# Tuning a minibinder against Rpo4

The surface this binder covers on Rpo4, an RNA polymerase subunit from Thermoplasmata, combines an N-terminal strand, a hydrophobic patch on neighboring helices, and a charged flank.

Target: MSERYVSLAEVRDLLTAEGEKRELLVTQKASRDHAQAVCALSVEDAEALAKEVKVSPDITDAVAYKIADLLPQYPEDIRAILAKERLNLEPAKVEQIIQIVGKYI

Starting binder: GEEAEEELEEIAEEIAEKAAEDFAEDNDATAKEVFRLILPLSDGSAILIYTLEDSNGNTVYGNSKIEPQ

The predicted pose of the binder on its target:
């Protein structure tokens, strides 16, 4: 068995495809509906965004996927994500992330 | 079946423990899983959704996919 992080966009698409094959369980339907309601990006764009926001070696895959799921548009939103991960980036890097996210909105 | 579901539960527990260790290490704290949801798919894979909480009361949300080998 192997594991990897996935975006909410991928959660949405995986559960949508599963529902085309068989009746979804209640928990699967709820998760699909939530991901559909909150995600605007394709899986391809979410993956590209997660890769692009790694503008510093301190940004882990876990943080990058949170940015791709949350689509923060303001510095305070990014700092809130980074504060929970105890990361501190220069203002120029925070602004760079905002500009990158802006390409996908 | 039931054996596949039990195996996925064990793998999900291992993933959550590893994530909790990594999260706690980054925060100089201890952490544990407080919620997980395993969503099996017909191809034998599964989606894992989890919430971790550290000893300071902070929570972290995560999504992972478990792939059969």
């Amino acid at each position: 068995m192997s594991e990897r992080y996935v975006s909410l966009a991928e959660v949405r698409d995986l559960l949508t495809a599963e529902g085309e094959k068989r009746e979804l369980l209640v928990t699967q339907k709820a998760s699909r509906d939530h991901a559909q309601a909150v995600c605007a990006l394709s899986v391809e764009d979410a993956e590209a965004l997660a890769k692009e926001v790694k503008v510093s070696p301190d940004i882990t895959d876990a943080v990058a996927y949170k940015i791709a799921d949350l689509l923060p548009q303001y510095p305070e939103d990014i700092r809130a994500i980074l504060a929970k991960e105890r990361l501190n980036l220069e203002p120029a890097k925070v602004e760079q992330i905002i500009q990158i996210v802006g390409k996908y909105i | 079946g039931e054996e596949a579901e039990e195996e996925l539960e064990e793998i999900a527990e291992e993933i959550a423990e590893k994530a909790a260790e990594d999260f706690a290490e980054d925060n100089d704290a201890t952490a544990k899983e407080v919620f997980r949801l395993i969503l099996p798919l017909s191809d034998g894979s599964a989606i894992l959704i989890y919430t971790l909480e550290d000893s300071n009361g902070n929570t972290v949300y995560g999504n992972s996919k478990i792939e059969p080998q």

The binder's third strand pairs with target S2, R4 and V6. Its first two strands cover target V11, L14 and L15, and its helix ends near target K84, E85 and R86. All structures and outcomes here come from a prediction model's assessment of the interface, with nothing measured. Each variant mutates the best design so far and is compared with it.

## F23Y, D26K, N27D and K65D

Binder F23 and N27 graze target K84, D26 sits near the like-charged target E85, and K65 pairs with target R4 while touching L14. The calculation strongly disfavors this variant. It yields no reliable pose, so the cause cannot be traced, and the starting design stays.

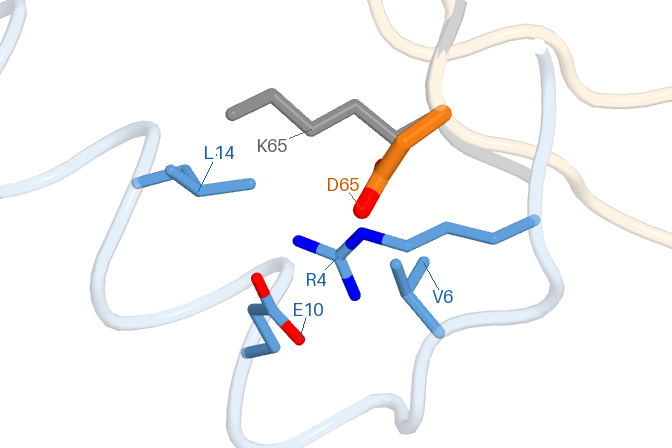
K65D, with the variant overlaid on the earlier pose, near target R4 and L14 (old side chain gray, new orange, target blue). Here and below, any dashes link polar atoms that lie close in one sampled model; the text counts only contacts that most of the models share.

## D26R and S64V

Binder D26 faces target E85, acid against acid, and S64 only brushes the target strand. This variant ranks better and is carried forward. R26 forms a salt bridge with target E85, V64 rests against target E3 and Y5, and binder Y50 gains a hydrogen bond to that tyrosine. Relieving repulsion and adding a strand-favoring valine could both help.

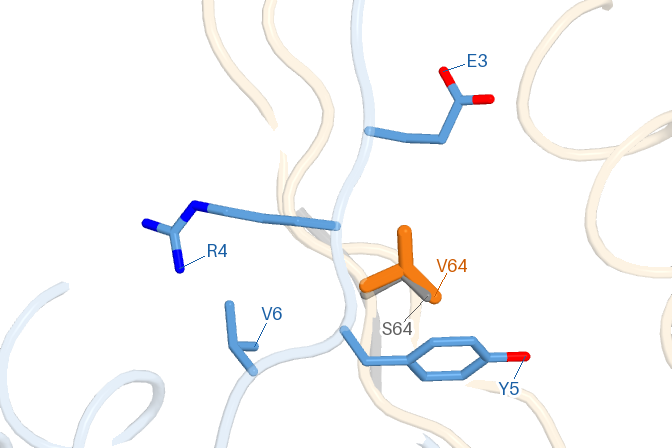
S64V beside target E3 and Y5.

## I11F, L41Y, K65W and E67M

Binder I11 touches target M1, L41 meets target L14 and E18, and K65 and E67 pair with the target strand. The variant is far inferior by the score. The replacements keep those contacts, but binder P40 loses its backbone hydrogen bond to target Q28. The added bulk may shift the sheet.

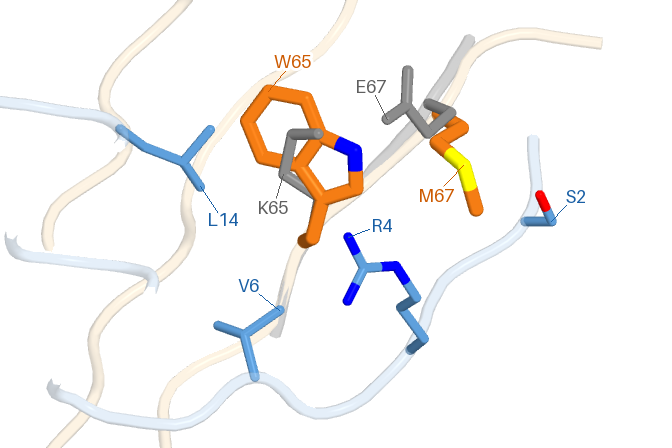
K65W and E67M along target S2, R4, V6 and L14.

## D28E, L39K, I47V and P68W

Binder D28 grazes target R86, L39 contacts target T27 and Q28, I47 covers target V11, L14 and L15, and P68 touches target M1. The variant ranks much worse, with no dependable pose. Adding charge and removing bulk at the hydrophobic patch are plausible causes, though neither is tested alone.

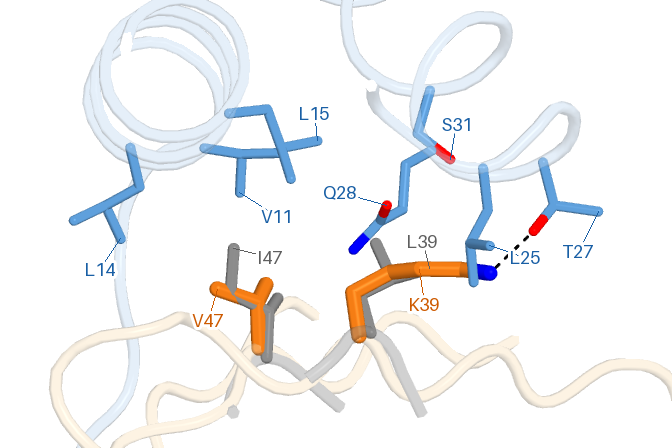
L39K and I47V near target V11, L14, L15, T27 and Q28.

## A19P, L37W and N63D

Binder A19 skims target Y5, L37 leans on target T27, and N63 pairs with target V6. The calculation disfavors the combination. W37 reaches target A30, but D63 puts a negative charge beside target D69. That repulsion may contribute, as may proline's tendency to break a helix.

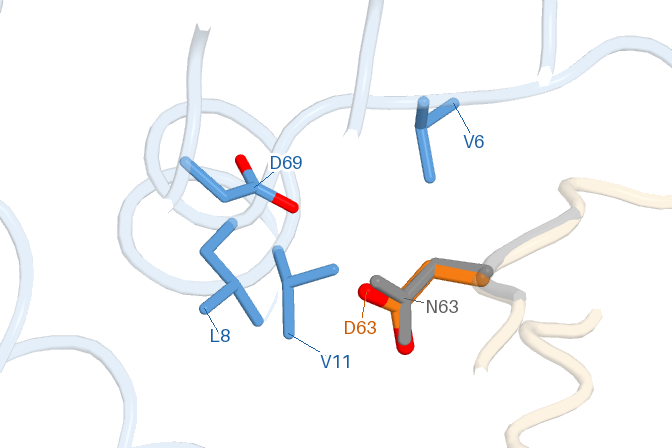
N63D near target V6, V11 and D69.

## S42D, E67T, P68W and Q69F

Binder S42 hydrogen-bonds to target E18, E67 pairs with target S2, and P68 and Q69 lie by target M1. This variant is far inferior by the score. The tail's contacts persist, while D42 trades its hydrogen bonds for a like-charge encounter with target E18, making it the likeliest cause.

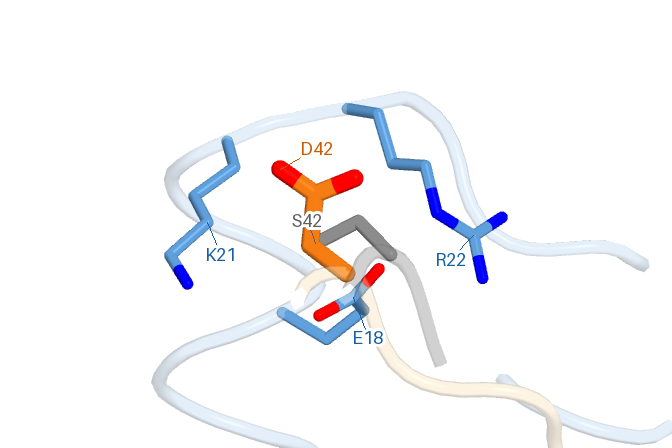
S42D beside target E18, K21 and R22.

## N27M

Binder N27 lies against target R86 and makes a backbone hydrogen bond to it. The mutation is favored by the calculation and joins the best design so far. M27 keeps that bond and adds contact with target K84, probably because flexible methionine fits along the lysine's hydrocarbon stem.

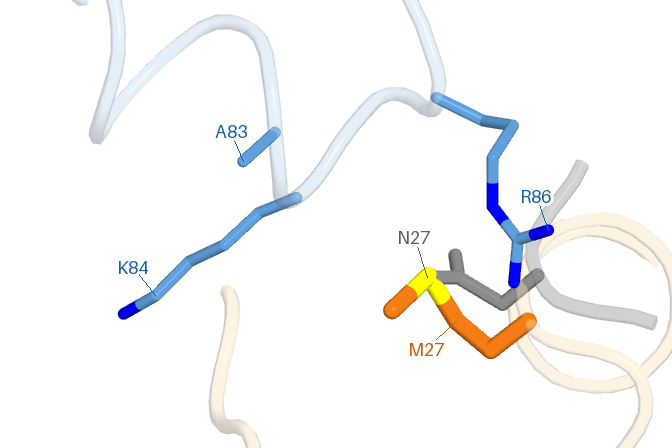
N27M near target A83, K84 and R86.

## E7A, L39P and V60D

Binder E7 grazes target M1, L39 fits among target L15, T27 and Q28, and V60 touches target K84. The variant ranks worse. P39 gives up target L15 and T27 while gaining L25. D60 forms a salt bridge with target K66 but also approaches target E85, so repulsion and lost packing may outweigh the new attraction.

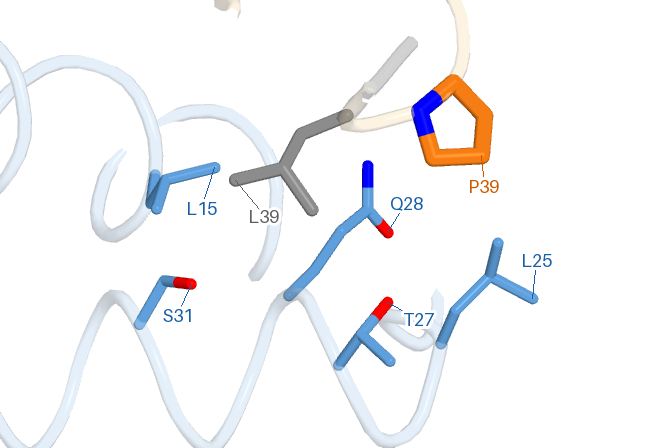
L39P among target L15, L25, T27 and Q28.

## M27I and L41N

Binder M27 contacts target K84 and R86, and L41 covers target L14 and E18. The calculation disfavors this pair by a wide margin. I27 has no stable partner, and polar N41 loses target L14. Binder F23 and R26 now meet target E3, suggesting that the helix has moved.

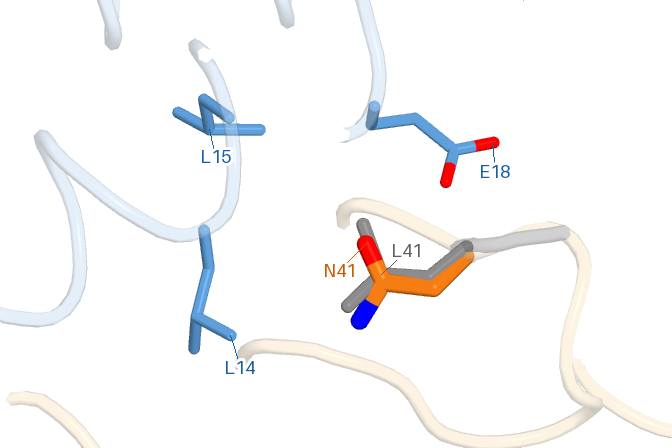
L41N near target L14, L15 and E18.

## K65L

Binder K65 pairs with target R4 and touches L14, holding its positive charge near the arginine. The variant ranks about level and is not kept. Leucine preserves the backbone bond and both packing contacts. Removing the like charge apparently achieves little alone.

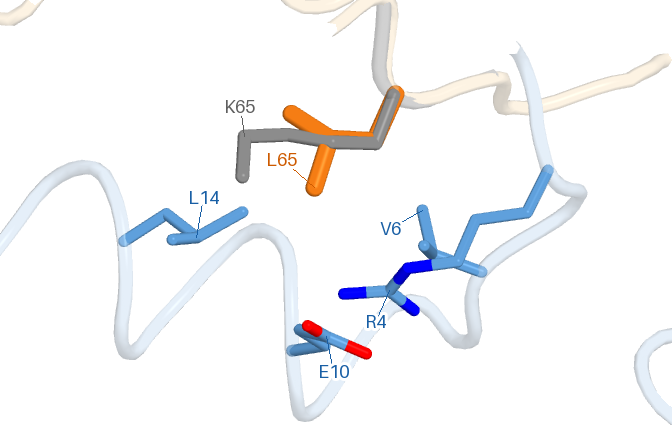
K65L beside target R4 and L14.

## I11A, K65L and Q69N

Binder I11 and Q69 both touch target M1, while K65 again lies by target R4 and L14. The variant is superior by the score, and all three mutations are retained. A11 leaves the target, N69 touches it only lightly, and L65 behaves as before. Since K65L alone is neutral, the gain probably involves the other mutations, but the contacts do not explain it.

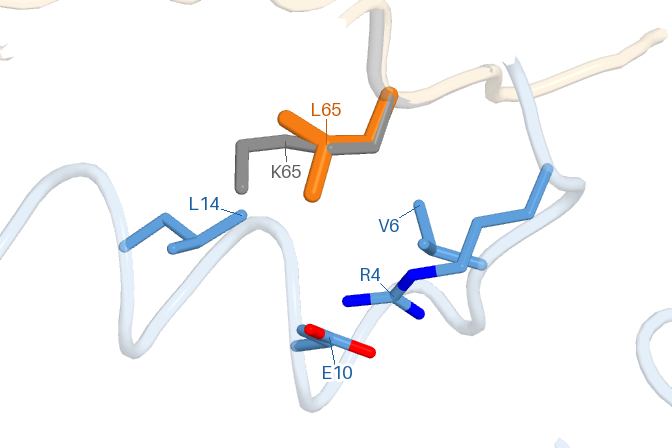
K65L near target R4, V6, E10 and L14.

## G62W

Binder G62, in the pairing strand, lies just within reach of target Y5. The mutation ranks far worse. W62 presses against that tyrosine, but binder Y50 loses its hydrogen bond to it, and Y61 loses one to target D69. A large ring here seems to displace neighboring interactions.

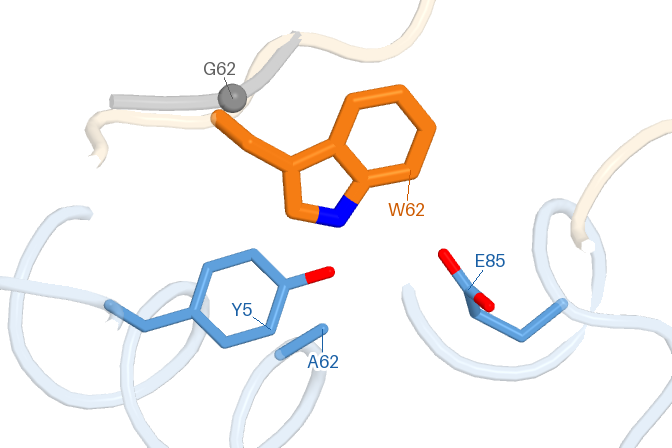
G62W near target Y5, A62 and E85.

## F23M and I66K

Binder F23 grazes target K84, and I66 skims the target's first residues. The pair is strongly disfavored by the calculation. K66 gains a salt bridge with target E3, but M23 makes no lasting contact, and binder I15 and R26 lose packing against the target. The helix may sit less well.

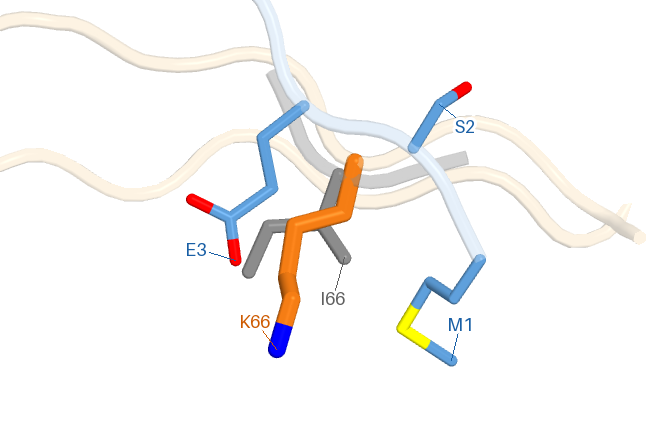
I66K beside target M1, S2 and E3.

## F23K

Binder F23 has only its slight contact with target K84. The variant is far inferior by the score. K23 brushes target K84 and E85, while binder M27 loses its hold on target K84 and R86. Every variant replacing F23 fares badly, suggesting that phenylalanine helps position this end of the helix.

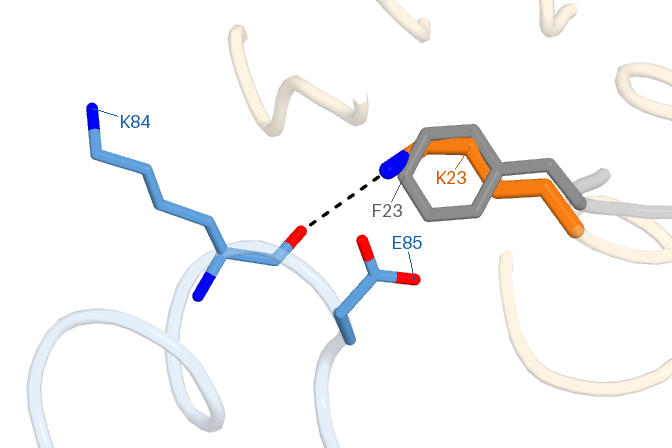
F23K, with the old binder overlaid on the new pose, near target K84 and E85.

## I15Y and V64H

Binder I15 touches target E3, and V64 touches target E3 and Y5. The variant ranks much worse. Y15 turns to target M1 and H64 hydrogen-bonds to target E3, but binder Y50 loses its bond to target Y5. The two rings may crowd a space suited to compact side chains.

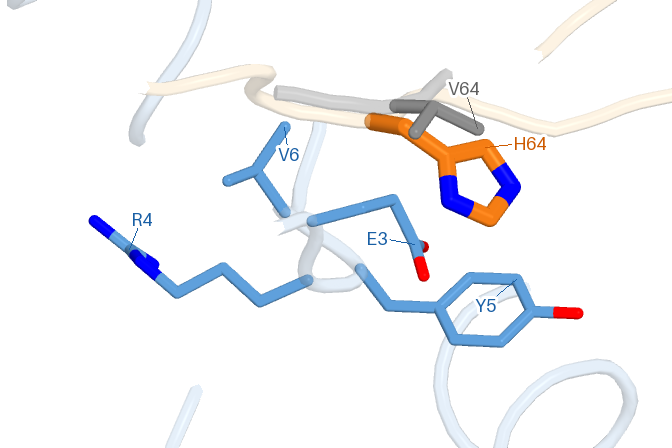
V64H beside target E3 and Y5.

## A4L, T30E, F35R and I49L

Binder A4, T30 and F35 have no regular target partners, and I49 grazes target S31. The calculation favors this variant, which becomes the best design so far. L49 now reaches target V11, L4 brushes target M1, and E30 and R35 stay clear of the interface. Fuller coverage of the hydrophobic patch is a plausible reason, although the mutations are not separated.

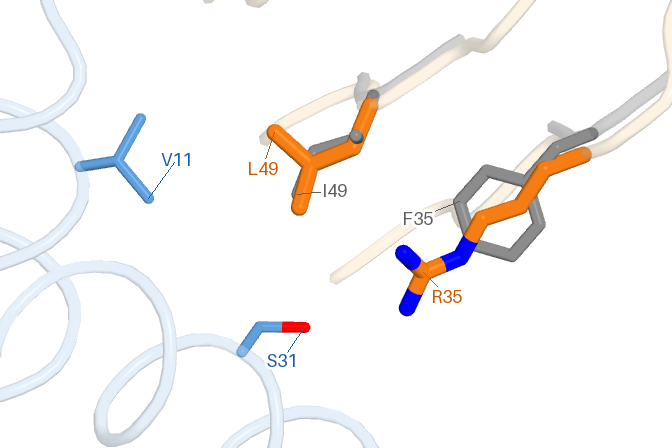
I49L and F35R, shown with target V11 and S31.

## V64S, L65R and N69Q

Binder V64 contacts target E3 and Y5, L65 contacts target R4 and L14, and N69 touches target M1. The variant is far inferior by the score and is dropped. R65 brings positive charge beside target R4, and both S64 and binder Y50 lose target Y5. Since lysine and leucine rank alike at 65, lost tyrosine packing may matter more than charge.

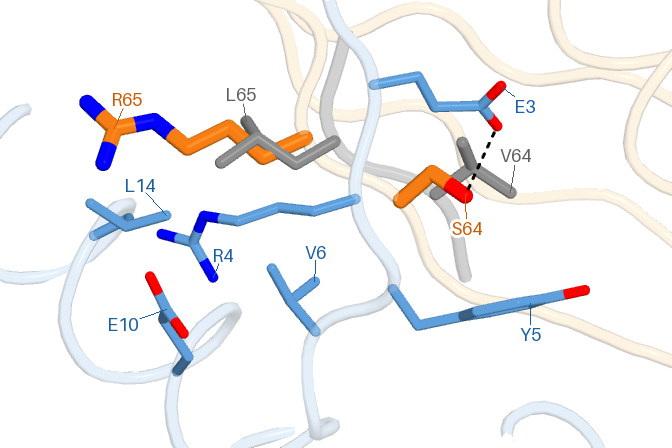
L65R and V64S along target E3, R4, Y5 and L14.

## The resulting design

The overall best carries A4L, I11A, D26R, N27M, T30E, F35R, I49L, S64V, K65L and Q69N. It ranks far better than the start, with a confidently predicted interface.

Final binder: GEELEEELEEAAEEIAEKAAEDFAERMDAEAKEVRRLILPLSDGSAILLYTLEDSNGNTVYGNVLIEPN

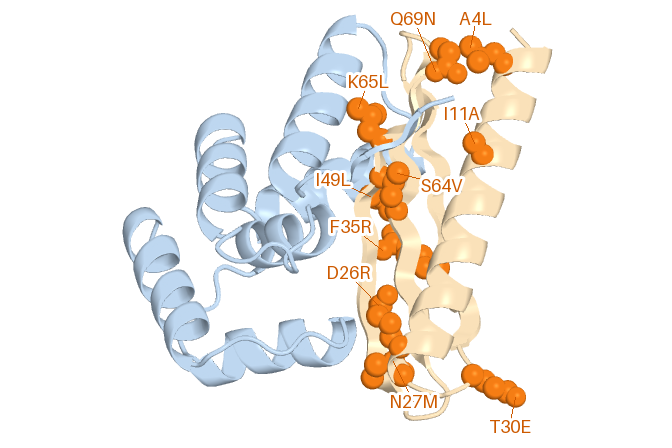
The final complex, with the target pale blue, the binder pale orange and mutated side chains as orange spheres.

## What this target wants

The predictions favor backbone pairing from binder positions 63, 65 and 67 to target V6, R4 and S2, with compact V64 and aromatic Y50 against target Y5. They favor aliphatic side chains at binder 39, 41, 47 and 49 over the hydrophobic patch, and neutral hydrogen-bonding partners for the target's acids: binder S42 for E18, and binder Y61 and N63 for D69. On the charged flank, they favor binder R26 opposite target E85 and M27 along target K84.

The clearest things to avoid, each disfavored in isolation, are tryptophan at binder 62 and lysine in place of F23. Combined mutations also argue, less directly, against acids at binder 42, 60 or 63, and against polar residues or proline on the hydrophobic patch. A new salt bridge or larger side chain is not predicted to help reliably when neighboring contacts are lost.